# Changing a nanobody against a sigma-70 region 2 protein

The target is an RNA polymerase sigma-70 region 2 domain-containing protein from unclassified Asticcacaulis.

Target sequence: MPAIRLETDIATAKSSGRSVDALDILIARVAAGERPALTAIYHLMAGKMLALLLDVTPDRAAAEGVITATFVAIWRRAEDFQTFPGTASDWLFSILRDEAVTALGSLDALLPAHPRLRH

Starting nanobody binder (both chains numbered sequentially): DVQLVESGGGLVHPGGSLRLSCAASGRTIRDFLVGWFRQAPGKDREFVAAIIWIGGRTYYADSVQGRFTISRDNDKNSVYLQMNSLKPEDTAVYYCAALRVDDQGNDFDDMDYWGRGTQVTVSS

The predicted pose of the binder on its target:
């Protein structure tokens, strides 16, 4: 008999609000101390993060510094994702927001223009 | 290879509780999503709950959210499903399943491993 496709079944069951994807697994591996998983998240996300930051600051060096700080924070806080109510992407961008506020000051004027930086 | 053995099924009245266990043996299940599925007579198998072994993040079907709790025990290489506030519509054969996940993307390959199932019956 054909095997039941667990990934398809899980994706179908999760379509109402959540899915399991590579970012979920990668953050879990970071929480377990696997540094190659952090590198993988960087390859998937750093370009998007930089593009978003350059929309709100022209200072590329500052934006790149925020990216570095973001990945330090991801390493340190990965266990928090276990109980985070949103998606992996939501969690990663929440950390980016925290680090951008710290490094670049208040982003209140920029939050309405960039939904991924909200909250 | 991984072998999965379920236990803990049985007959319970509505509102009651059961705890299912899934013991994994063989190679380390660290790289797996482990979950519970159920199949009522005449229906398609449906997702109930899952846990990413590494890190411990959990997922639930809407129909069981708040009533069921999935957990794991690293030392015993086991996954548990605590089922509270059981309803007649929870009656089904419950299967433990494990899916090896790929770090490189959203690959939905075929299921790796299934248990043989355990019957849960919720009846007045």
């Amino acid at each position: 008999m054909p095997a039941i496709r667990l990934e398809t079944d899980i994706a179908t069951a999760k379509s109402s609000g959540r899915s399991v994807d590579a970012l979920d697994i990668l953050i879990a591996r970071v929480a377990a101390g696997e540094r190659p998983a952090l590198t993988a998240i960087y390859h998937l996300m750093a370009g998007k993060m930089l593009a978003l930051l350059l929309d709100v600051t022209p200072d590329r060096a500052a934006a790149e510094g925020v990216i570095t700080a973001t990945f330090v924070a991801i390493w340190r806080r990965a266990e928090d994702f276990q109980t985070f109510p949103g998606t992996a992407s939501d969690w990663l961008f929440s950390i980016l927001r925290d680090e951008a506020v710290t490094a670049l000051g208040s982003l209140d004027a920029l939050l309405p223009a960039h939904p991924r930086l909200r909250h | 290879d991984v072998q999965l053995v379920e236990s803990g099924g049985g007959l319970v009245h509505p509102g009651g509780s059961l705890r299912l266990s899934c013991a994994a043996s063989g190679r380390t299940i660290r790289d797996f999503l482990v979950g519970w599925f159920r199949q009522a007579p005449g229906k398609d198998r449906e997702f109930v709950a899952a846990i990413i072994w590494i890190g411990g993040r959990t997922y639930y079907a809407d129909s069981v959210q708040g009533r069921f709790t999935i957990s794991r025990d690293n030392d015993k290489n086991s996954v548990y499903l605590q089922m509270n506030s059981l309803k007649p519509e929870d009656t089904a054969v419950y299967y433990c399943a494990a899916l090896r996940v790929d770090d490189q993307g959203n690959d939905f390959d075929d299921m790796d491993y299934w248990g043989r199932g355990t019957q849960v019956t919720v009846s007045s």

All structures and binding effects described here are computed predictions, not laboratory measurements.

## 1. F108A and D109T

In the binder's CDR3, F108 only grazes target V20, and D109 makes no lasting contact. Is a mutant with F108A and D109T worth making for tighter binding?

No, it is predicted to bind far worse, and the starting sequence remains the working design. It has no reliable pose on the target. Such sparse contacts do not explain the loss, though either residue might support the loop's shape.

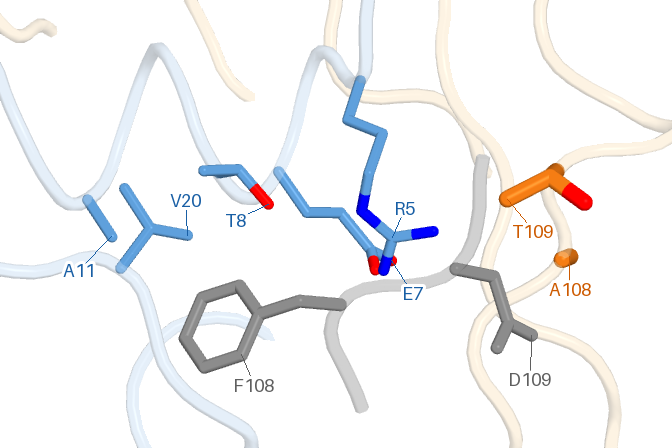
F108A and D109T near target R5, E7, T8, A11 and V20, with old side chains gray, new ones orange and target residues blue. Each close-up shows one of several predicted models, with close polar atoms joined by dashes; the discussion ignores those that don't recur across predictions.

## 2. I54T and D102N

Binder I54, in CDR2, rests against target R29 and A32, while D102, in CDR3, has no regular partner. Does a mutant with I54T and D102N bind more or less avidly than the working design?

Far less avidly, the prediction says, and its position on the target is uncertain. A smaller, polar threonine may cover that patch poorly, but the charge removed by D102N could matter too.

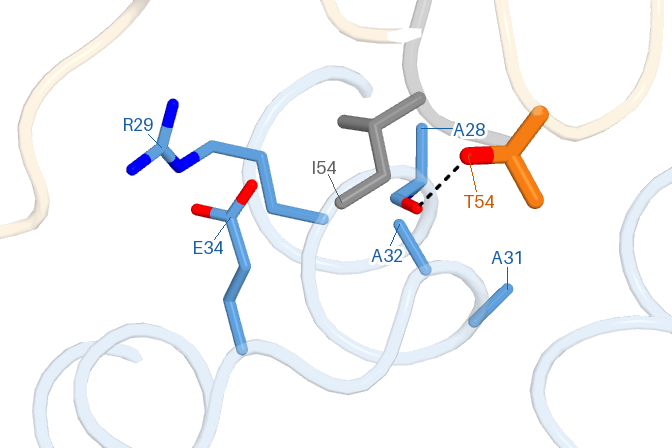
I54T beside target A28, R29, A31, A32 and E34.

## 3. G55V and L99M

Binder G55, in CDR2, brushes target A28 and Q82; L99, in CDR3, has no steady contact. What do G55V and L99M do to predicted affinity?

They lower it sharply, leaving no dependable pose. A branched valine may be too bulky where glycine lies so near the target, although its effect cannot be separated from the methionine's.

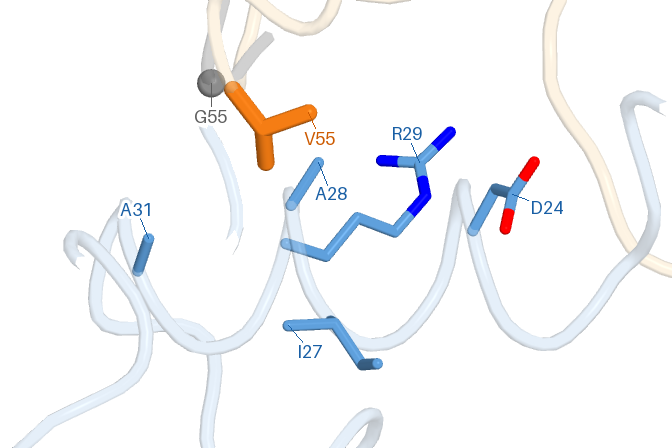
G55V beside target D24, I27, A28, R29 and A31.

## 4. D102N and F108Y

Binder D102 has no lasting contact, and F108 just reaches target V20. Would a colleague be right to expect poorer binding from D102N with F108Y?

Yes, predicted binding is worse, and the mutant cannot be placed with confidence. One change removes a charge and the other adds a hydroxyl. The old contacts do not reveal which matters.

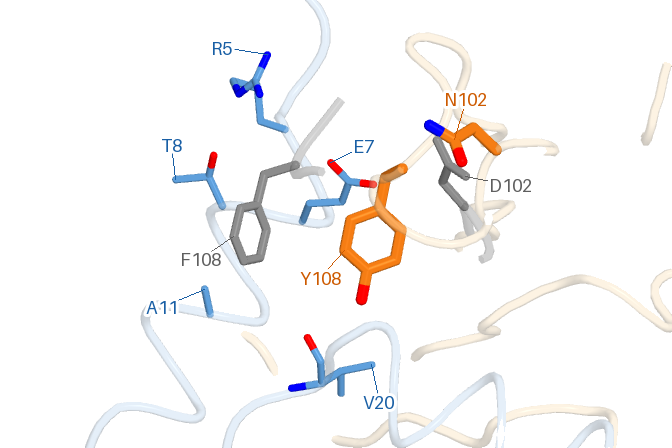
F108Y and D102N, with target R5, E7, T8, A11 and V20.

## 5. G105T

G105, in the binder's CDR3, lightly touches target A22. Would the G105T mutant bind more weakly or more strongly?

Much more weakly, by prediction, with no trustworthy pose. Glycine allows backbone shapes that threonine resists, so the loop, with its present neighbors, may not accommodate the change.

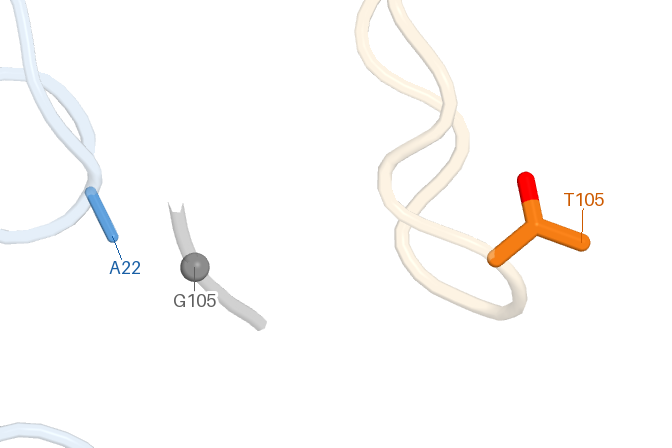
G105T beside target A22.

## 6. G55R and V101W

Binder G55 skims target A28 and Q82, and V101, in CDR3, packs against target I25. Is a mutant with G55R and V101W worth synthesizing?

No, it is expected to bind far worse, and no convincing pose emerges. Both changes put large side chains where small residues already meet the target, so crowding at either site is plausible.

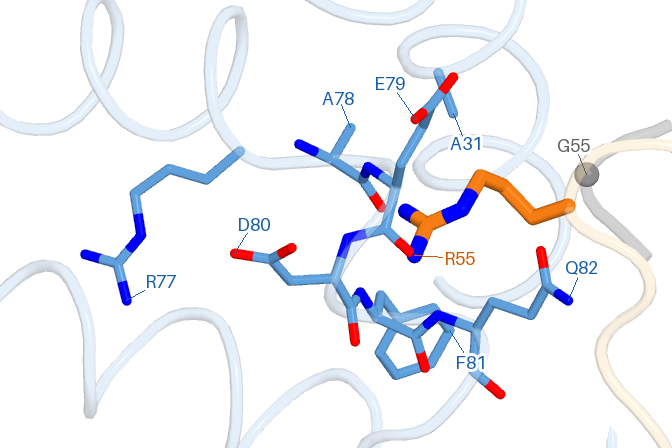
G55R with target A31 and the stretch from R77 to Q82.

## 7. L99I

Binder L99 makes no consistent contact with the target. Does the L99I mutant bind less avidly than the working design, or more?

More avidly, according to the prediction, so L99I enters the working design. I99 has no steady contact either, but the pose shifts, and binder D103 stops packing against target L26. Direct contacts do not explain the gain; isoleucine's branch near the backbone may alter how CDR3 is held.

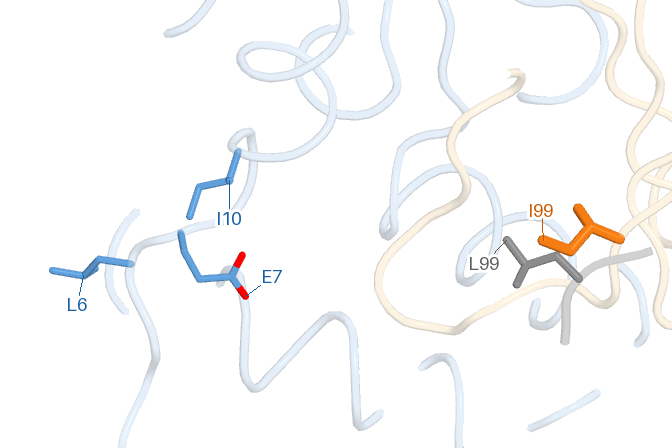
L99I with target L6, E7 and I10.

## 8. G105L and N106F

In the shifted pose, binder G105 grazes target V20, D21, A22 and I25. Its neighbor N106 forms a backbone-to-backbone hydrogen bond with V20. How do G105L and N106F affect affinity?

Predicted affinity falls steeply. L105 packs against target D21, while F106 keeps the backbone bond and leans on V20. The pose moves: binder G55 gains a backbone hydrogen bond to target Q82, but binder I52 loses its packing on V20. The bulky pair may make its new contacts at the expense of the overall fit.

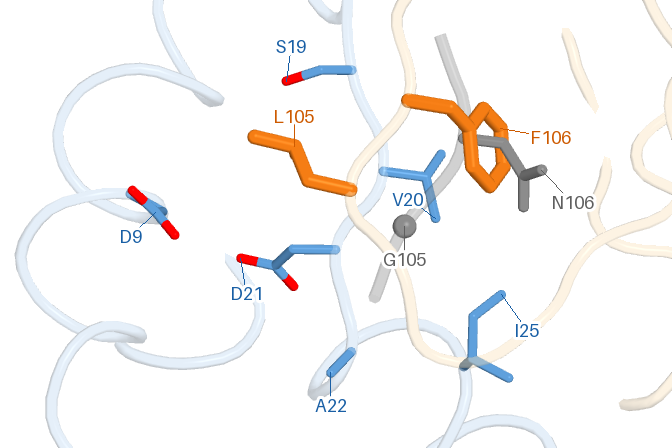
G105L and N106F among target D9, S19, V20, D21, A22 and I25.

## 9. R30Y

R30, in the binder's CDR1, forms a salt bridge with target E34. Is it true that R30Y would weaken binding?

Yes, the mutant is predicted to bind worse. Y30 still reaches E34, but through a hydrogen bond. With only one change made, the likely lesson is that a neutral hydroxyl serves this acidic residue less well than arginine's charged group.

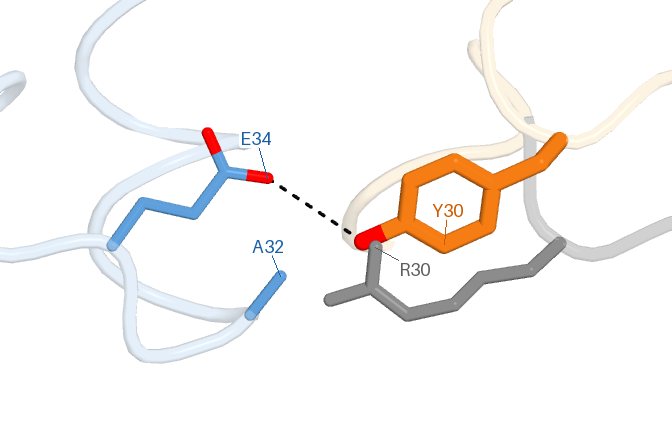
R30Y beside target A32 and E34.

## 10. Y59F and V101Y

Binder Y59, in CDR2, packs against target V20 and hydrogen-bonds to D24; binder V101 sits against target I25. Would Y59F with V101Y make binding weaker or stronger?

Far weaker, in the prediction. F59 packs against V20 and D24 but has no hydroxyl for the hydrogen bond. Y101 still meets I25, the pose shifts, and binder I52 also comes against I25. Covering a carboxylate without bonding to it may be costly, as may the extra bulk at 101.

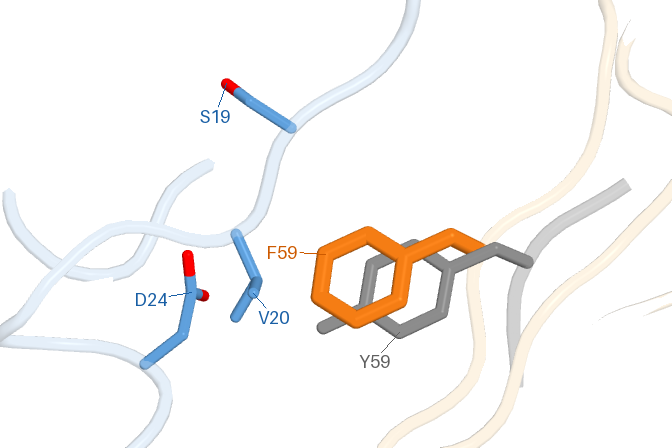
Y59F beside target S19, V20 and D24.

## 11. Y59I and F108L

Binder Y59 engages target V20 and D24. F108 now lies along target R18, S19 and V20, with a backbone-to-backbone hydrogen bond to R18. Is a mutant with Y59I and F108L a good one to make?

No, its predicted binding is far worse and its pose unreliable. Isoleucine cannot supply tyrosine's hydrogen bond to D24, a plausible cause, though this pair does not isolate either change.

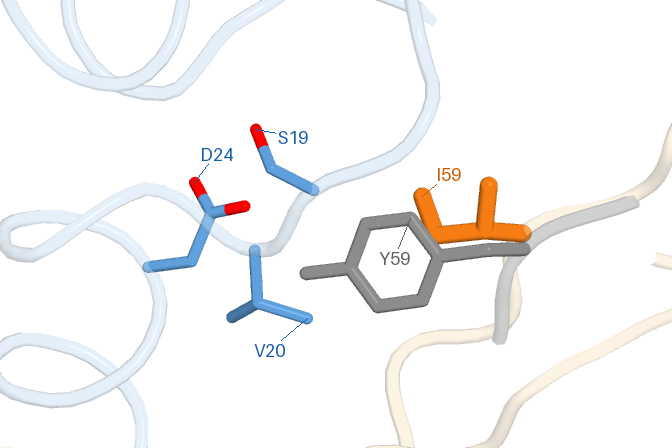
Y59I beside target S19, V20 and D24.

## 12. R57E and V101F

Binder R57, in CDR2, hydrogen-bonds to the backbone of target F81, F84 and G86 and packs against F81 and Q82. Binder V101 contacts target I25. Does a mutant with R57E and V101F bind more or less avidly?

Much less avidly, by prediction, without settling into a credible pose. Glutamate cannot donate hydrogen bonds to backbone carbonyls as arginine does, and it brings negative charge near target D24. The larger residue at 101 may add to the trouble.

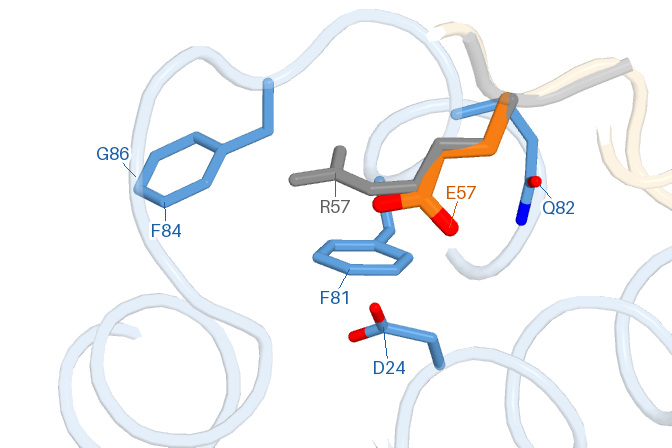
R57E among target D24, F81, Q82, F84 and G86.

## 13. V101I and F108Y

Binder V101 packs against target I25, and F108 runs along target R18 to V20. What happens to affinity with V101I and F108Y?

It is predicted to drop a long way, and the pose is uncertain. Each change adds very little bulk, so one of these sites may have little room to spare. F108Y has now appeared in two poorer mutants, but never alone.

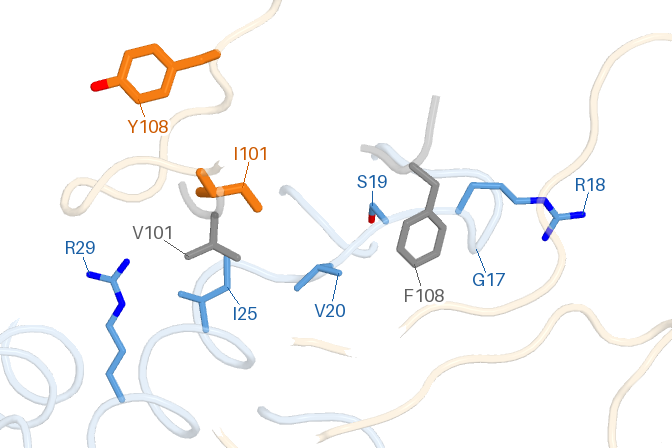
F108Y and V101I with target G17, R18, S19, V20, I25 and R29.

## 14. G105T and N106V

Binder G105 lightly touches target V20, D21, A22 and I25, while N106 pairs its backbone with that of V20. Should we believe a colleague who expects G105T with N106V to bind more poorly?

No, predicted binding is far stronger, and both changes join L99I in the working design. T105 packs against target D21 and hydrogen-bonds to the backbone of A22, while V106 preserves the bond to V20. Elsewhere, binder D31 and R57 gain salt bridges with target R29 and D24 respectively, and binder I52 packs against target I25. Binder F47 loses its packing on target R18, and binder D103 its salt bridge with R29.

G105T alone fared badly in the starting sequence. Its value apparently depends on context: V106, I99 or both may position the loop so that threonine's hydroxyl finds a partner.

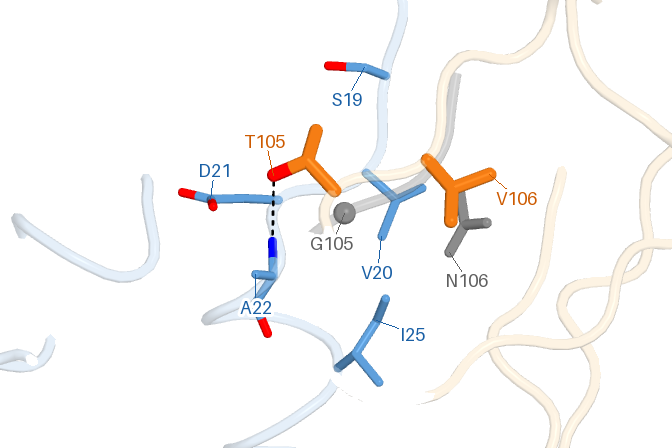
G105T and N106V among target S19, V20, D21, A22 and I25.

## 15. R30I and D102P

Binder R30 forms a salt bridge with target E34, though it also lies near the like-charged R29. Binder D102 now has a backbone hydrogen bond to target R29. Would R30I with D102P bind more weakly or more strongly?

Far more weakly, the prediction indicates. I30 has no stable contact, P102 only brushes target I25 and R29, and binder I52 loses its packing on I25. Relieving the charge repulsion probably cannot repay the lost polar bonds, and proline may also distort the loop.

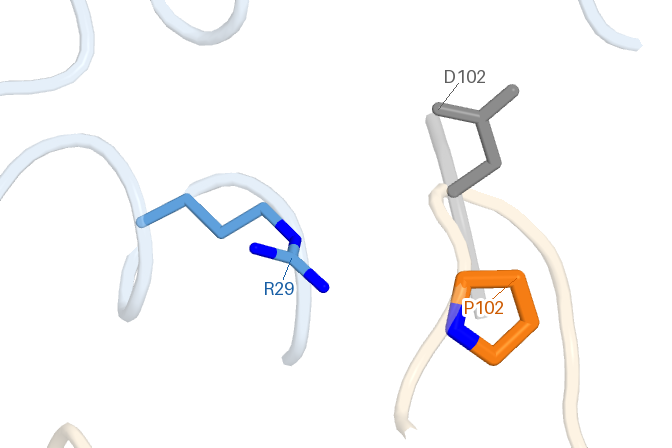
D102P beside target R29.

## 16. R30K and V101M

Binder R30 pairs with target E34, close to R29. V101 packs against target I25 and has a backbone hydrogen bond to R29. Is a mutant with R30K and V101M worth synthesizing?

No, it is expected to bind far worse. K30 keeps the positive charge but scarcely reaches E34. M101 still packs against I25, yet the pose shifts, and binder positions 101 and 102 both lose their backbone bonds to R29. Arginine's reach and valine's compactness may each matter.

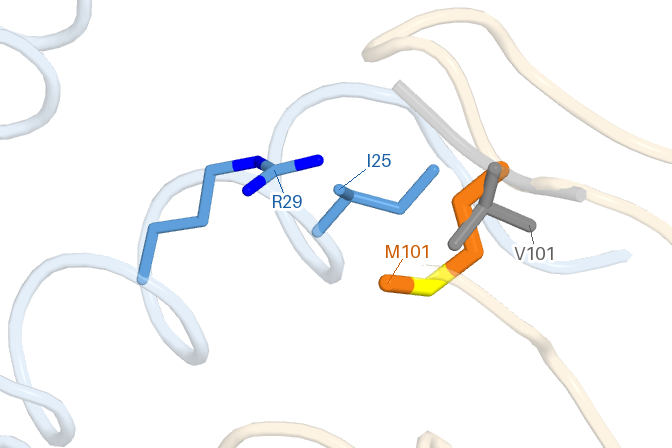
V101M beside target I25 and R29.

## 17. G55A and F108L

Binder G55 grazes target A28 and Q82. F108 packs along target R18, S19 and V20 and pairs its backbone with that of R18. Does a mutant with G55A and F108L bind less or more avidly?

More avidly, by prediction, and both changes are kept. A55 packs against A28 and Q82, while L108 retains the backbone bond and packing with R18 alone. Binder F47, in the framework, regains contact with R18, although binder D31 comes near the like-charged target E34.

Alanine's methyl may fill a gap too small for valine or arginine, but the credit cannot be divided between the two changes. F108L also appeared in the much poorer mutant with Y59I, which suggests that Y59I or the earlier context was responsible there.

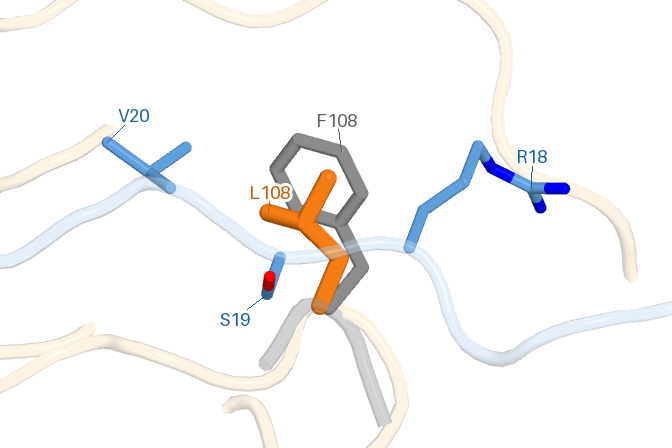
F108L beside target R18, S19 and V20.

## What this target wants from a binder

The best design carries G55A, L99I, G105T, N106V and F108L. It is predicted to bind far better than the start, with a confidently modelled interface.

Final sequence: DVQLVESGGGLVHPGGSLRLSCAASGRTIRDFLVGWFRQAPGKDREFVAAIIWIAGRTYYADSVQGRFTISRDNDKNSVYLQMNSLKPEDTAVYYCAAIRVDDQTVDLDDMDYWGRGTQVTVSS

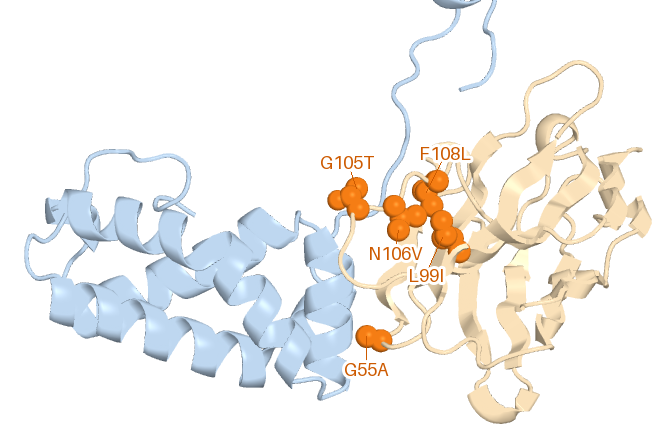
The final complex, with the target pale blue, the binder pale orange and the side chains that differ from the start as orange spheres.

The predictions favor nonpolar cover for the target's V20, I25, A28 and A32, supplied by binder L33, I52, I54, A55, Y59 and V101. Around that cover they favor specific polar partners. Binder R57 bonds to the backbone of target F81, F84 and G86 and shares target D24 with the hydroxyl of binder Y59. Binder R30 pairs with target E34, while binder D31 and D102 form salt bridges with target R29.

In CDR3, they favor backbone hydrogen bonds from binder V106 and L108 to target V20 and R18, with the small, polar T105 engaging target D21 and A22. Threonine is favored there only in the company of I99 and V106, and I99 seems to act indirectly.

The predictions argue against replacing R30, removing the hydroxyl at 59, reversing the charge at 57, enlarging V101, going beyond alanine at 55, or placing a bulky pair at 105 and 106. Except for R30Y, these warnings come from paired changes, so they are less certain for any single position.